The target is ydhR, a putative monooxygenase from bacteria. Its binding site consists of two helical stretches and their neighboring loops, and the binder is a helical miniprotein of 72 residues.

Target sequence: MPILLQIDFPFQGPWGAEMSATMQGLAESIAQEPGLLWKIWTENPETSEAGGIYLFKDRPSAEAYLAMHTARLVGFGLPHVNAKLFEVNRELSAIDRGPIGS

Starting binder: SNFTPEERLFFSELAVFLFIFRRLIEEGDYEKARESLEIFVEYARENFTSELVKEIVDETERVLSELLERLQ

Predicted structure:
Amino acid sequence: MPILLQIDFPFQGPWGAEMSATMQGLAESIAQEPGLLWKIWTENPETSEAGGIYLFKDRPSAEAYLAMHTARLVGFGLPHVNAKLFEVNRELSAIDRGPIGS
Amino acid sequence: SNFTPEERLFFSELAVFLFIFRRLIEEGDYEKARESLEIFVEYARENFTSELVKEIVDETERVLSELLERLQ
């Protein structure tokens, strides 16, 4: 059962193209994360929040990543991480063309 | 350039830390800036093995600690 992970945290920048340039190495590392199907990087300069929406192939993969990534964010000095794990409703998501894997 | 995947990851993480540290300095929150530096240095030493990374972490700690001493 694929698992969706929602993460957000307070963040003061960088944003946009500067975020892309700064985070390239992190994005490359995340692309190799065991069990990750995809990630969408999210940012909102108006609310000073950053984060990501991830789809993992299973709950153990999602939980292992969440534990490691939360520790990494705390190491950066970002201690206020909000995270939620959800099961995916495959039938409804398919109707709306959600990228839920096959 | 020809950095390893570990080094490329470290550079992203260092950049994030430096943005946070700079903002704390700009806000005058030198206590939190010092705490952030200590946490980052400990984290980096625990998570990276590259000799280049070790050298950069040591230099970062030295330079930013000296900056904090001068601001106080």

Every structure and effect described here comes from a computational model, so each is a plausible prediction that no measurement has verified. Each design is compared with the reference, the best binder up to that point, and all swaps are in the binder.

What happens with L9->F/F17->M, both in the first helix?

Result: Predicted affinity decreases sharply. In the reference, L9 rests against target L26 and S29, and F17 grazes target F76. The variant has no reliable bound position, so contacts cannot show which swap is responsible.

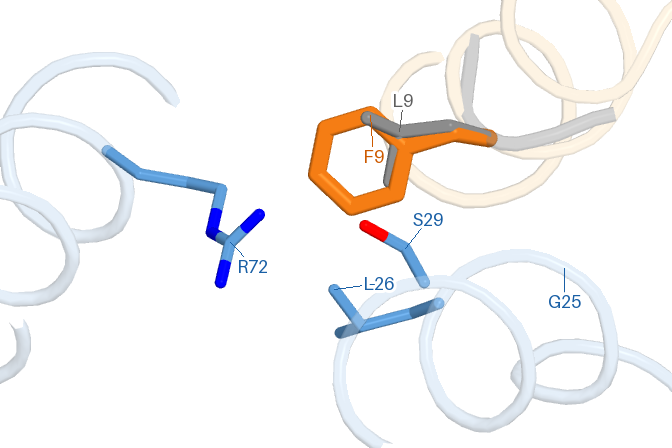
L9->F overlaid on the reference pose, with the old side chain gray, the new one orange, and target G25, L26, S29 and R72 blue. Throughout, dashed lines are the polar contacts of just the one model drawn; the text counts only contacts that most of the models share.

How does the binder fare with two serines turned to valine, S12->V/S36->V?

Result: The pair is computed to be strongly unfavorable, with no dependable pose. S12 hydrogen-bonds to the target backbone at T22, G25 and L26, while S36, in the second helix, only brushes target F76. Valine has no hydroxyl and adds a branch, plausibly a poor fit so close to a backbone.

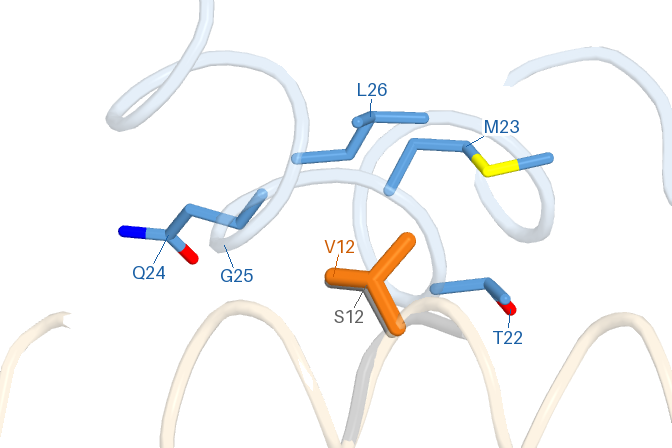
S12->V on the reference pose, beside target residues T22 through L26.

What about two shorter side chains, I20->V/R23->N?

Result: Predicted affinity increases, and this design becomes the reference. Position 20 keeps target L78 and trades target F76 for G77, while N23 lies against target Q12 as the arginine did. Elsewhere, S36 gains a hydrogen bond to the backbone of target F76, and V16 loses contact with that residue.

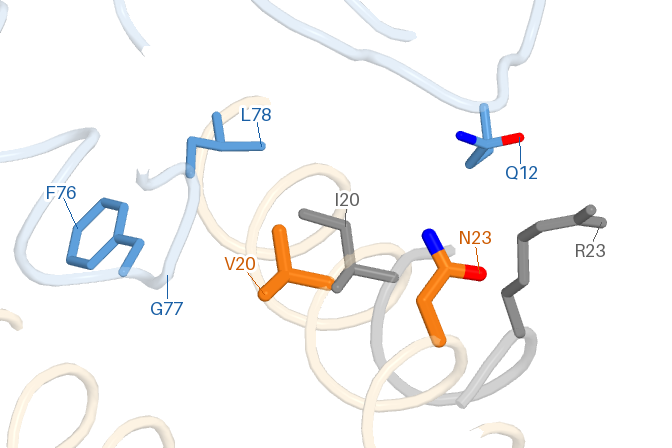
I20->V/R23->N with target Q12, F76, G77 and L78.

What does a serine in each helix, L9->S/Y43->S, do?

Result: Predicted affinity falls steeply, and the binder cannot be placed with confidence. In the reference, L9 covers target L26 and S29, and Y43 leans on target R72 and F76. Serine probably offers too little surface at one or both positions.

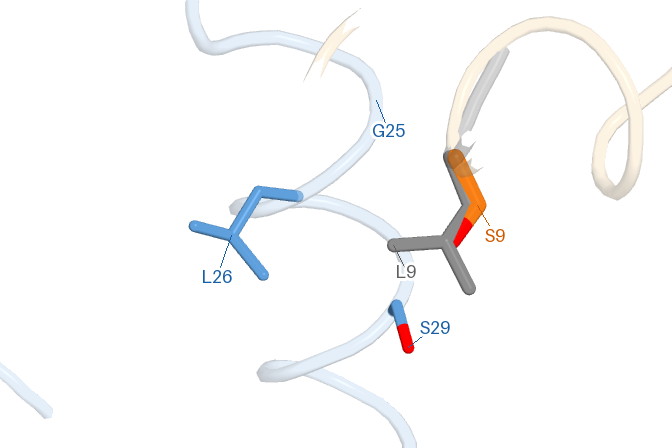
L9->S on the reference pose, near target G25, L26 and S29.

And if two serines grow larger, as in S12->Q/S36->F?

Result: This is computed to be highly unfavorable. Both serines hydrogen-bond to the target backbone, S12 at T22, G25 and L26, and S36 at F76. Bulkier side chains may prevent such a close approach, though there is no trustworthy pose to inspect.

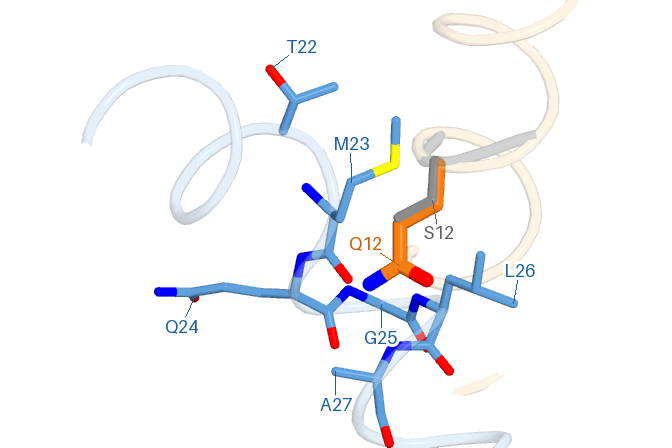
S12->Q on the reference pose, beside target residues T22 through A27.

What follows from restoring isoleucine alone, V20->I?

Result: The swap is computed to be favorable and is kept. With one more carbon, I20 reaches target F76 while holding G77 and L78, which suggests fuller hydrophobic packing. The new reference differs from the start only by R23->N, so that swap is itself favorable in the model, although its contacts do not reveal why.

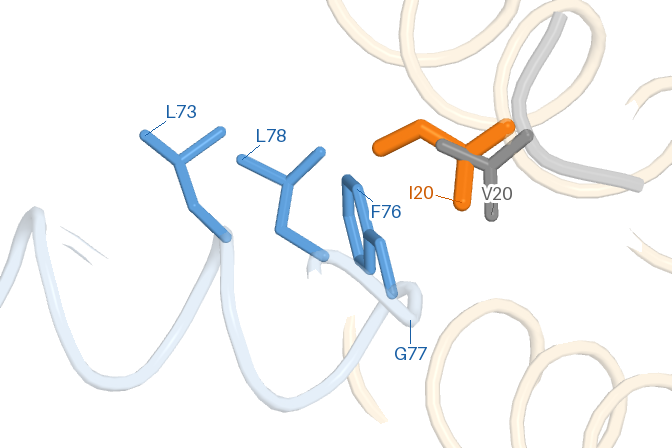
V20->I with target L73, F76, G77 and L78.

How does S12->W/F19->L compare?

Result: Predicted affinity decreases greatly, and no convincing complex forms. In the reference, S12 nestles against target M23, G25 and L26, and F19 meets target F11 and P14. Tryptophan is probably too large for the serine's place, though losing the ring at 19 may contribute.

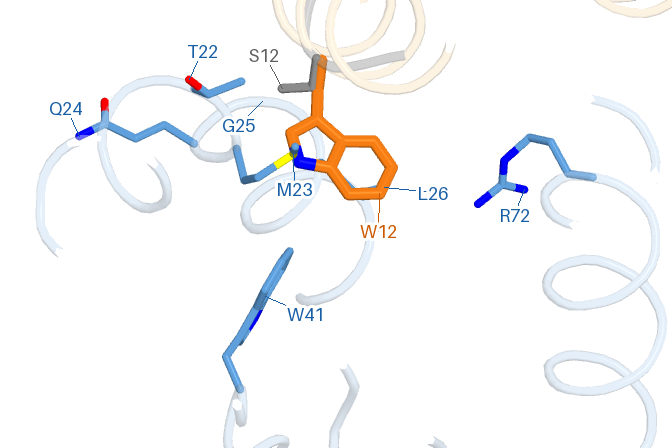
S12->W on the reference pose, with target T22 through L26, W41 and R72.

What if one hydrophobic side chain shrinks and another grows, I20->V/F40->W?

Result: The combination is computed to be unfavorable. Of target F76, G77 and L78, V20 retains only L78. W40 skims target G75, whereas F40 sat against target F76, and the S36 hydrogen bond also disappears. This agrees with the earlier preference for isoleucine over valine, leaving the tryptophan's own effect uncertain.

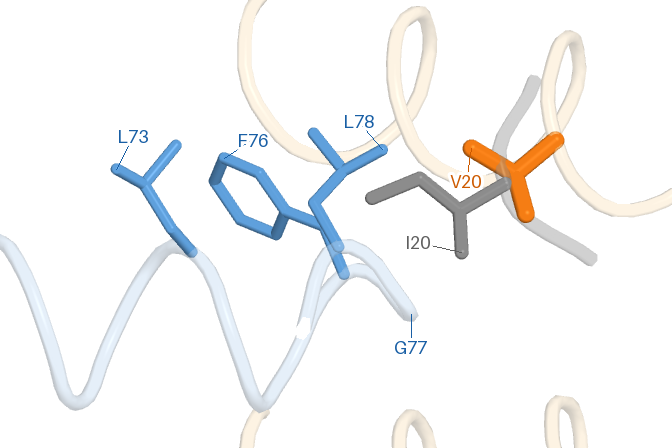
I20->V with target L73, F76, G77 and L78.

What comes of removing two side chains, N23->G/S36->G?

Result: Predicted affinity is essentially unchanged, so the reference stays. Position 23 loses a faint contact with target Q12, and position 36 loses its hydrogen bond to target F76. Meanwhile L24 settles against target G77, and I39 against target F76. Either that bond matters little or the new packing compensates.

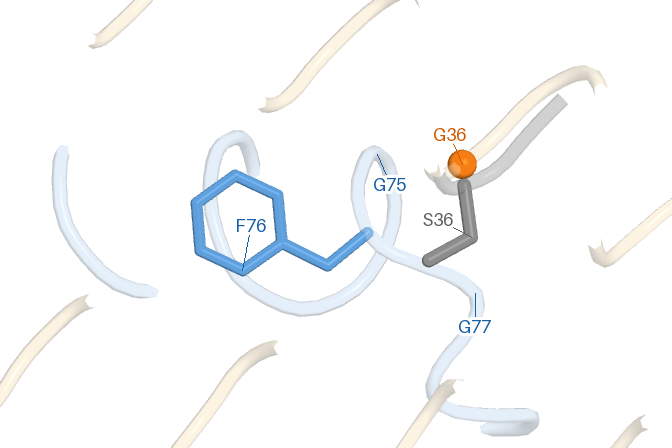
S36->G with target G75, F76 and G77.

And larger residues at those same positions, N23->Q/S36->Y?

Result: Here predicted affinity drops sharply. Q23 touches target Q12 and Y36 touches target G77, but the hydrogen bond from 36 is gone. Target F76 exchanges binder F17 and Y43 for E13 and V16. Since the glycines are tolerated, added bulk is a likelier cause than the missing bond.

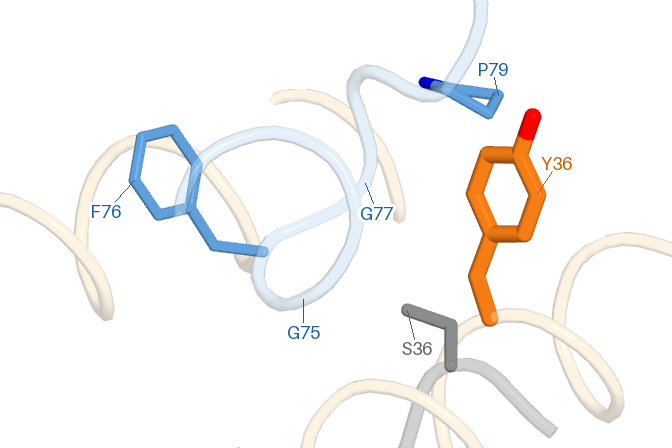
S36->Y with target G75, F76, G77 and P79.

What is the effect of two positive charges, S12->R/E13->K?

Result: They are computed to be very unfavorable, leaving no credible pose. In the reference, E13 forms a salt bridge with target R72, which lysine would be expected to repel. Arginine also puts a long side chain where S12 fits closely against the target backbone.

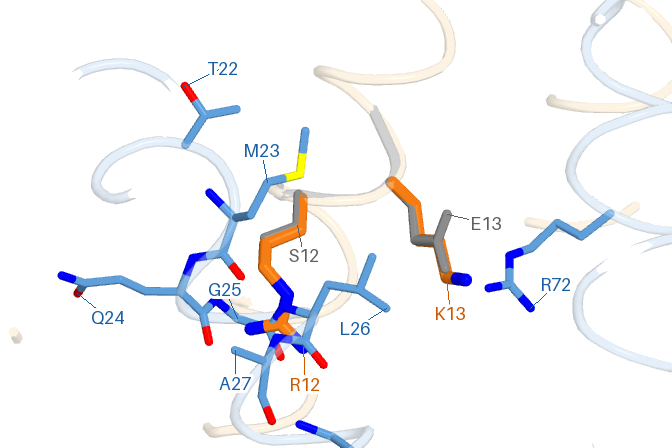
S12->R/E13->K on the reference pose, with target T22 through A27, S29 and R72.

How much does one methyl group matter, in S12->T?

Result: Predicted affinity decreases drastically, and the binder's placement becomes uncertain. Threonine still has a hydroxyl that could bond to the target backbone at T22, G25 and L26, so the likely problem is space. This single swap shows that position 12 is sensitive on its own, consistent with every larger residue tried there.

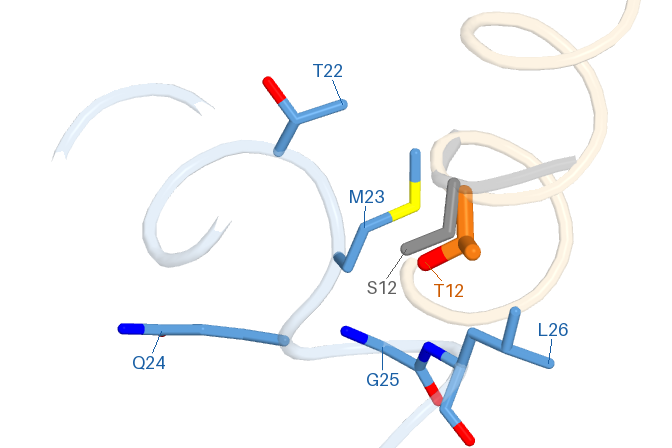
S12->T on the reference pose, beside target residues T22 through L26.

What about L24->R/E27->K, toward the end of the first helix?

Result: Predicted affinity increases, and both swaps carry forward. L24 only grazes target F76 and G77, whereas R24 lies against target G77 and hydrogen-bonds to its backbone. Arginine's reach and donor groups plausibly suit this loop. K27 lightly touches target Q12, where E27 had no lasting contact. The binder also shifts: E13 and V16 gain target F76, F19 gains target E18, R8 loses its salt bridge to target E28, and L9 leaves target L26 and S29. Neither swap can take sole credit.

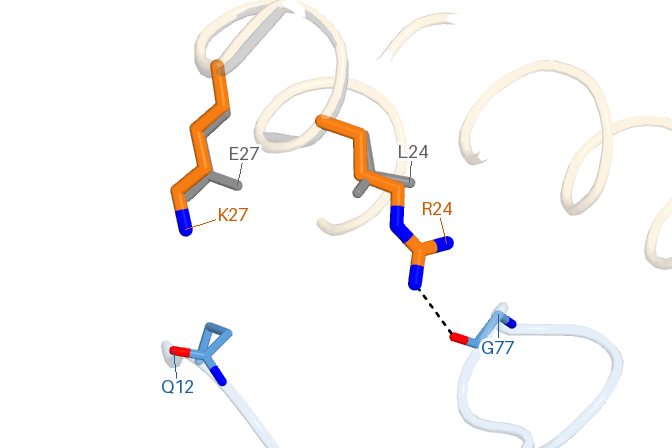
L24->R/E27->K near target Q12 and G77, with the old binder overlaid on the new pose.

Where does K27->R/F40->L lead?

Result: The design is computed to be strongly unfavorable. R27 loses the light touch on target Q12, and position 40 moves from target G75 to F76. The pose shifts, restoring the R8 and L9 contacts but separating S12, V16 and F19 from target G25, F76 and E18, respectively. These central contacts may be worth more than those regained.

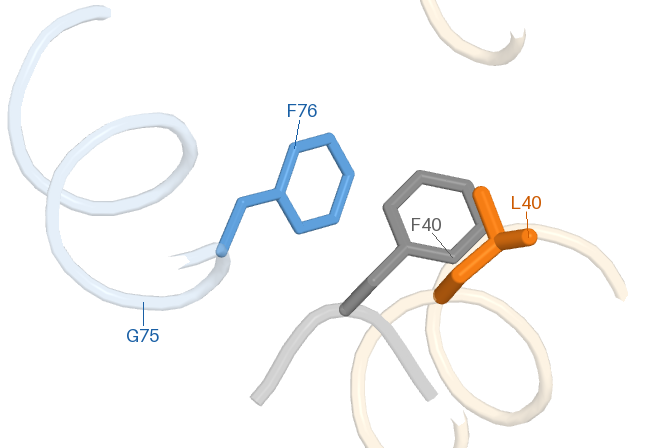
F40->L with target G75 and F76.

What does a large ring in mid-interface, V16->W, do?

Result: Predicted affinity decreases. V16 contacts target M23 and F76, and tryptophan adds target F9, F11, L26, L73 and L78. The R8 and L9 contacts return, but S12, F17 and F19 lose target G25, F76 and E18, respectively. The ring seems to gain its contacts at its neighbors' expense.

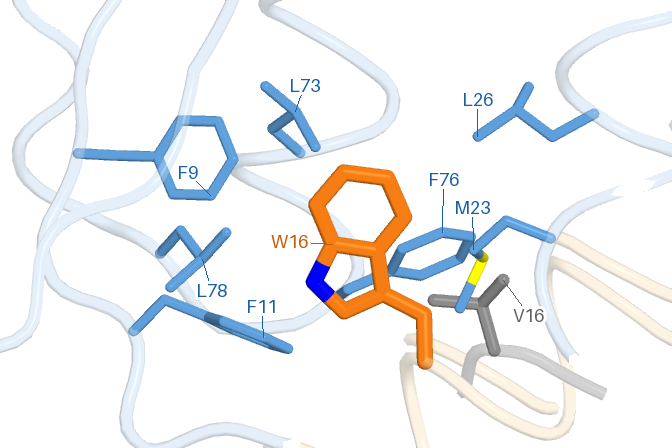
V16->W among target F9, F11, M23, L26, L73, F76 and L78.

How does the interface respond to F19->R/I20->L?

Result: The pair is computed to be favorable and becomes the reference. F19 simply rests on target P14 and E18, whereas R19 keeps P14, adds target T22 and forms a salt bridge with E18. L20 holds target L78 and trades target F76 for F11, while R24 gains a hydrogen bond to the backbone of target F76. Charge pairing and repacking may both contribute.

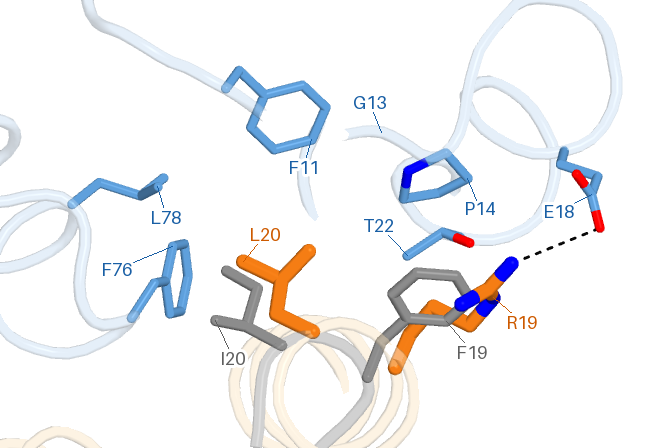
F19->R/I20->L with target F11, G13, P14, E18, T22, F76 and L78.

What happens with E13->F/F17->M?

Result: Predicted affinity decreases steeply. F13 still touches target R72 and F76 and adds target L26, but it cannot form the salt bridge. M17 loses target F76. As the pose shifts, the R8 and L9 contacts return, while S12, R19 and L20 lose target G25, T22 and F11, respectively. The new hydrophobic contact apparently cannot offset these losses.

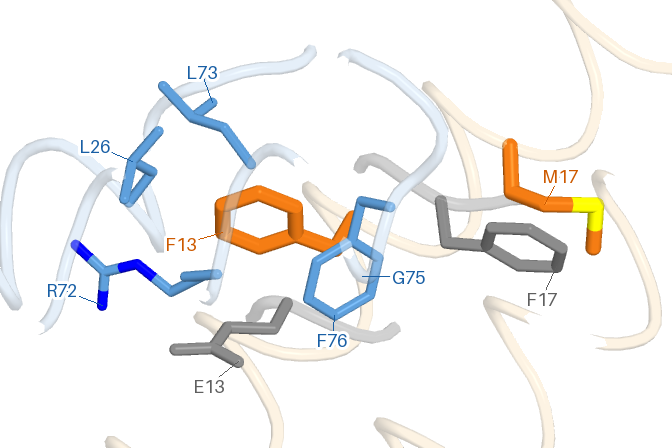
E13->F/F17->M with target L26, R72, L73, G75 and F76.

The best design overall carries F19->R/I20->L/R23->N/L24->R/E27->K. Its predicted affinity is far above that of the start, and its interface is modelled with confidence.

Final binder: SNFTPEERLFFSELAVFLRLFRNRIEKGDYEKARESLEIFVEYARENFTSELVKEIVDETERVLSELLERLQ

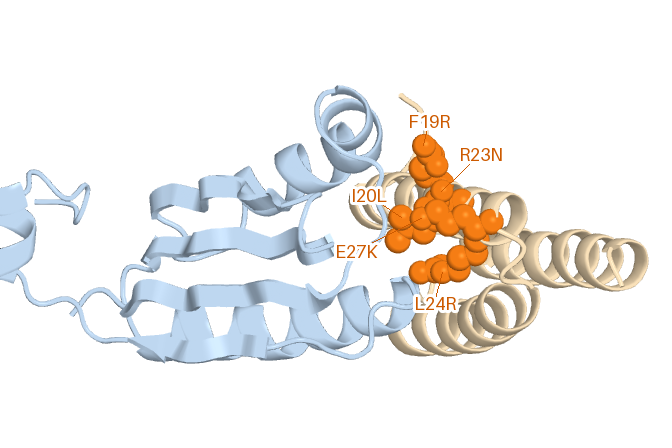
The final complex, with the target pale blue, the binder pale orange, and side chains that differ from the start as orange spheres.

So what does this target want from a binder? The predictions favor a first helix with a small serine at 12, close against target G25, and hydrophobic residues nearby: V16 on target M23 and F76, F17 on target F76, and L20 on target F11 and L78. Around them, they favor glutamate at 13 for target R72, arginine at 19 for target E18, and arginine at 24 for the target backbone at F76 and G77. From the second helix, I39, F40 and Y43 cover target A71, R72, V74 and G75. Many of these preferences rest on paired swaps.

The predictions argue most clearly against anything larger than serine at 12, even threonine. They also disfavor tryptophan at 16 and valine in place of isoleucine at 20, and, less certainly, bulk at 36, replacing F40 or losing the negative charge at 13.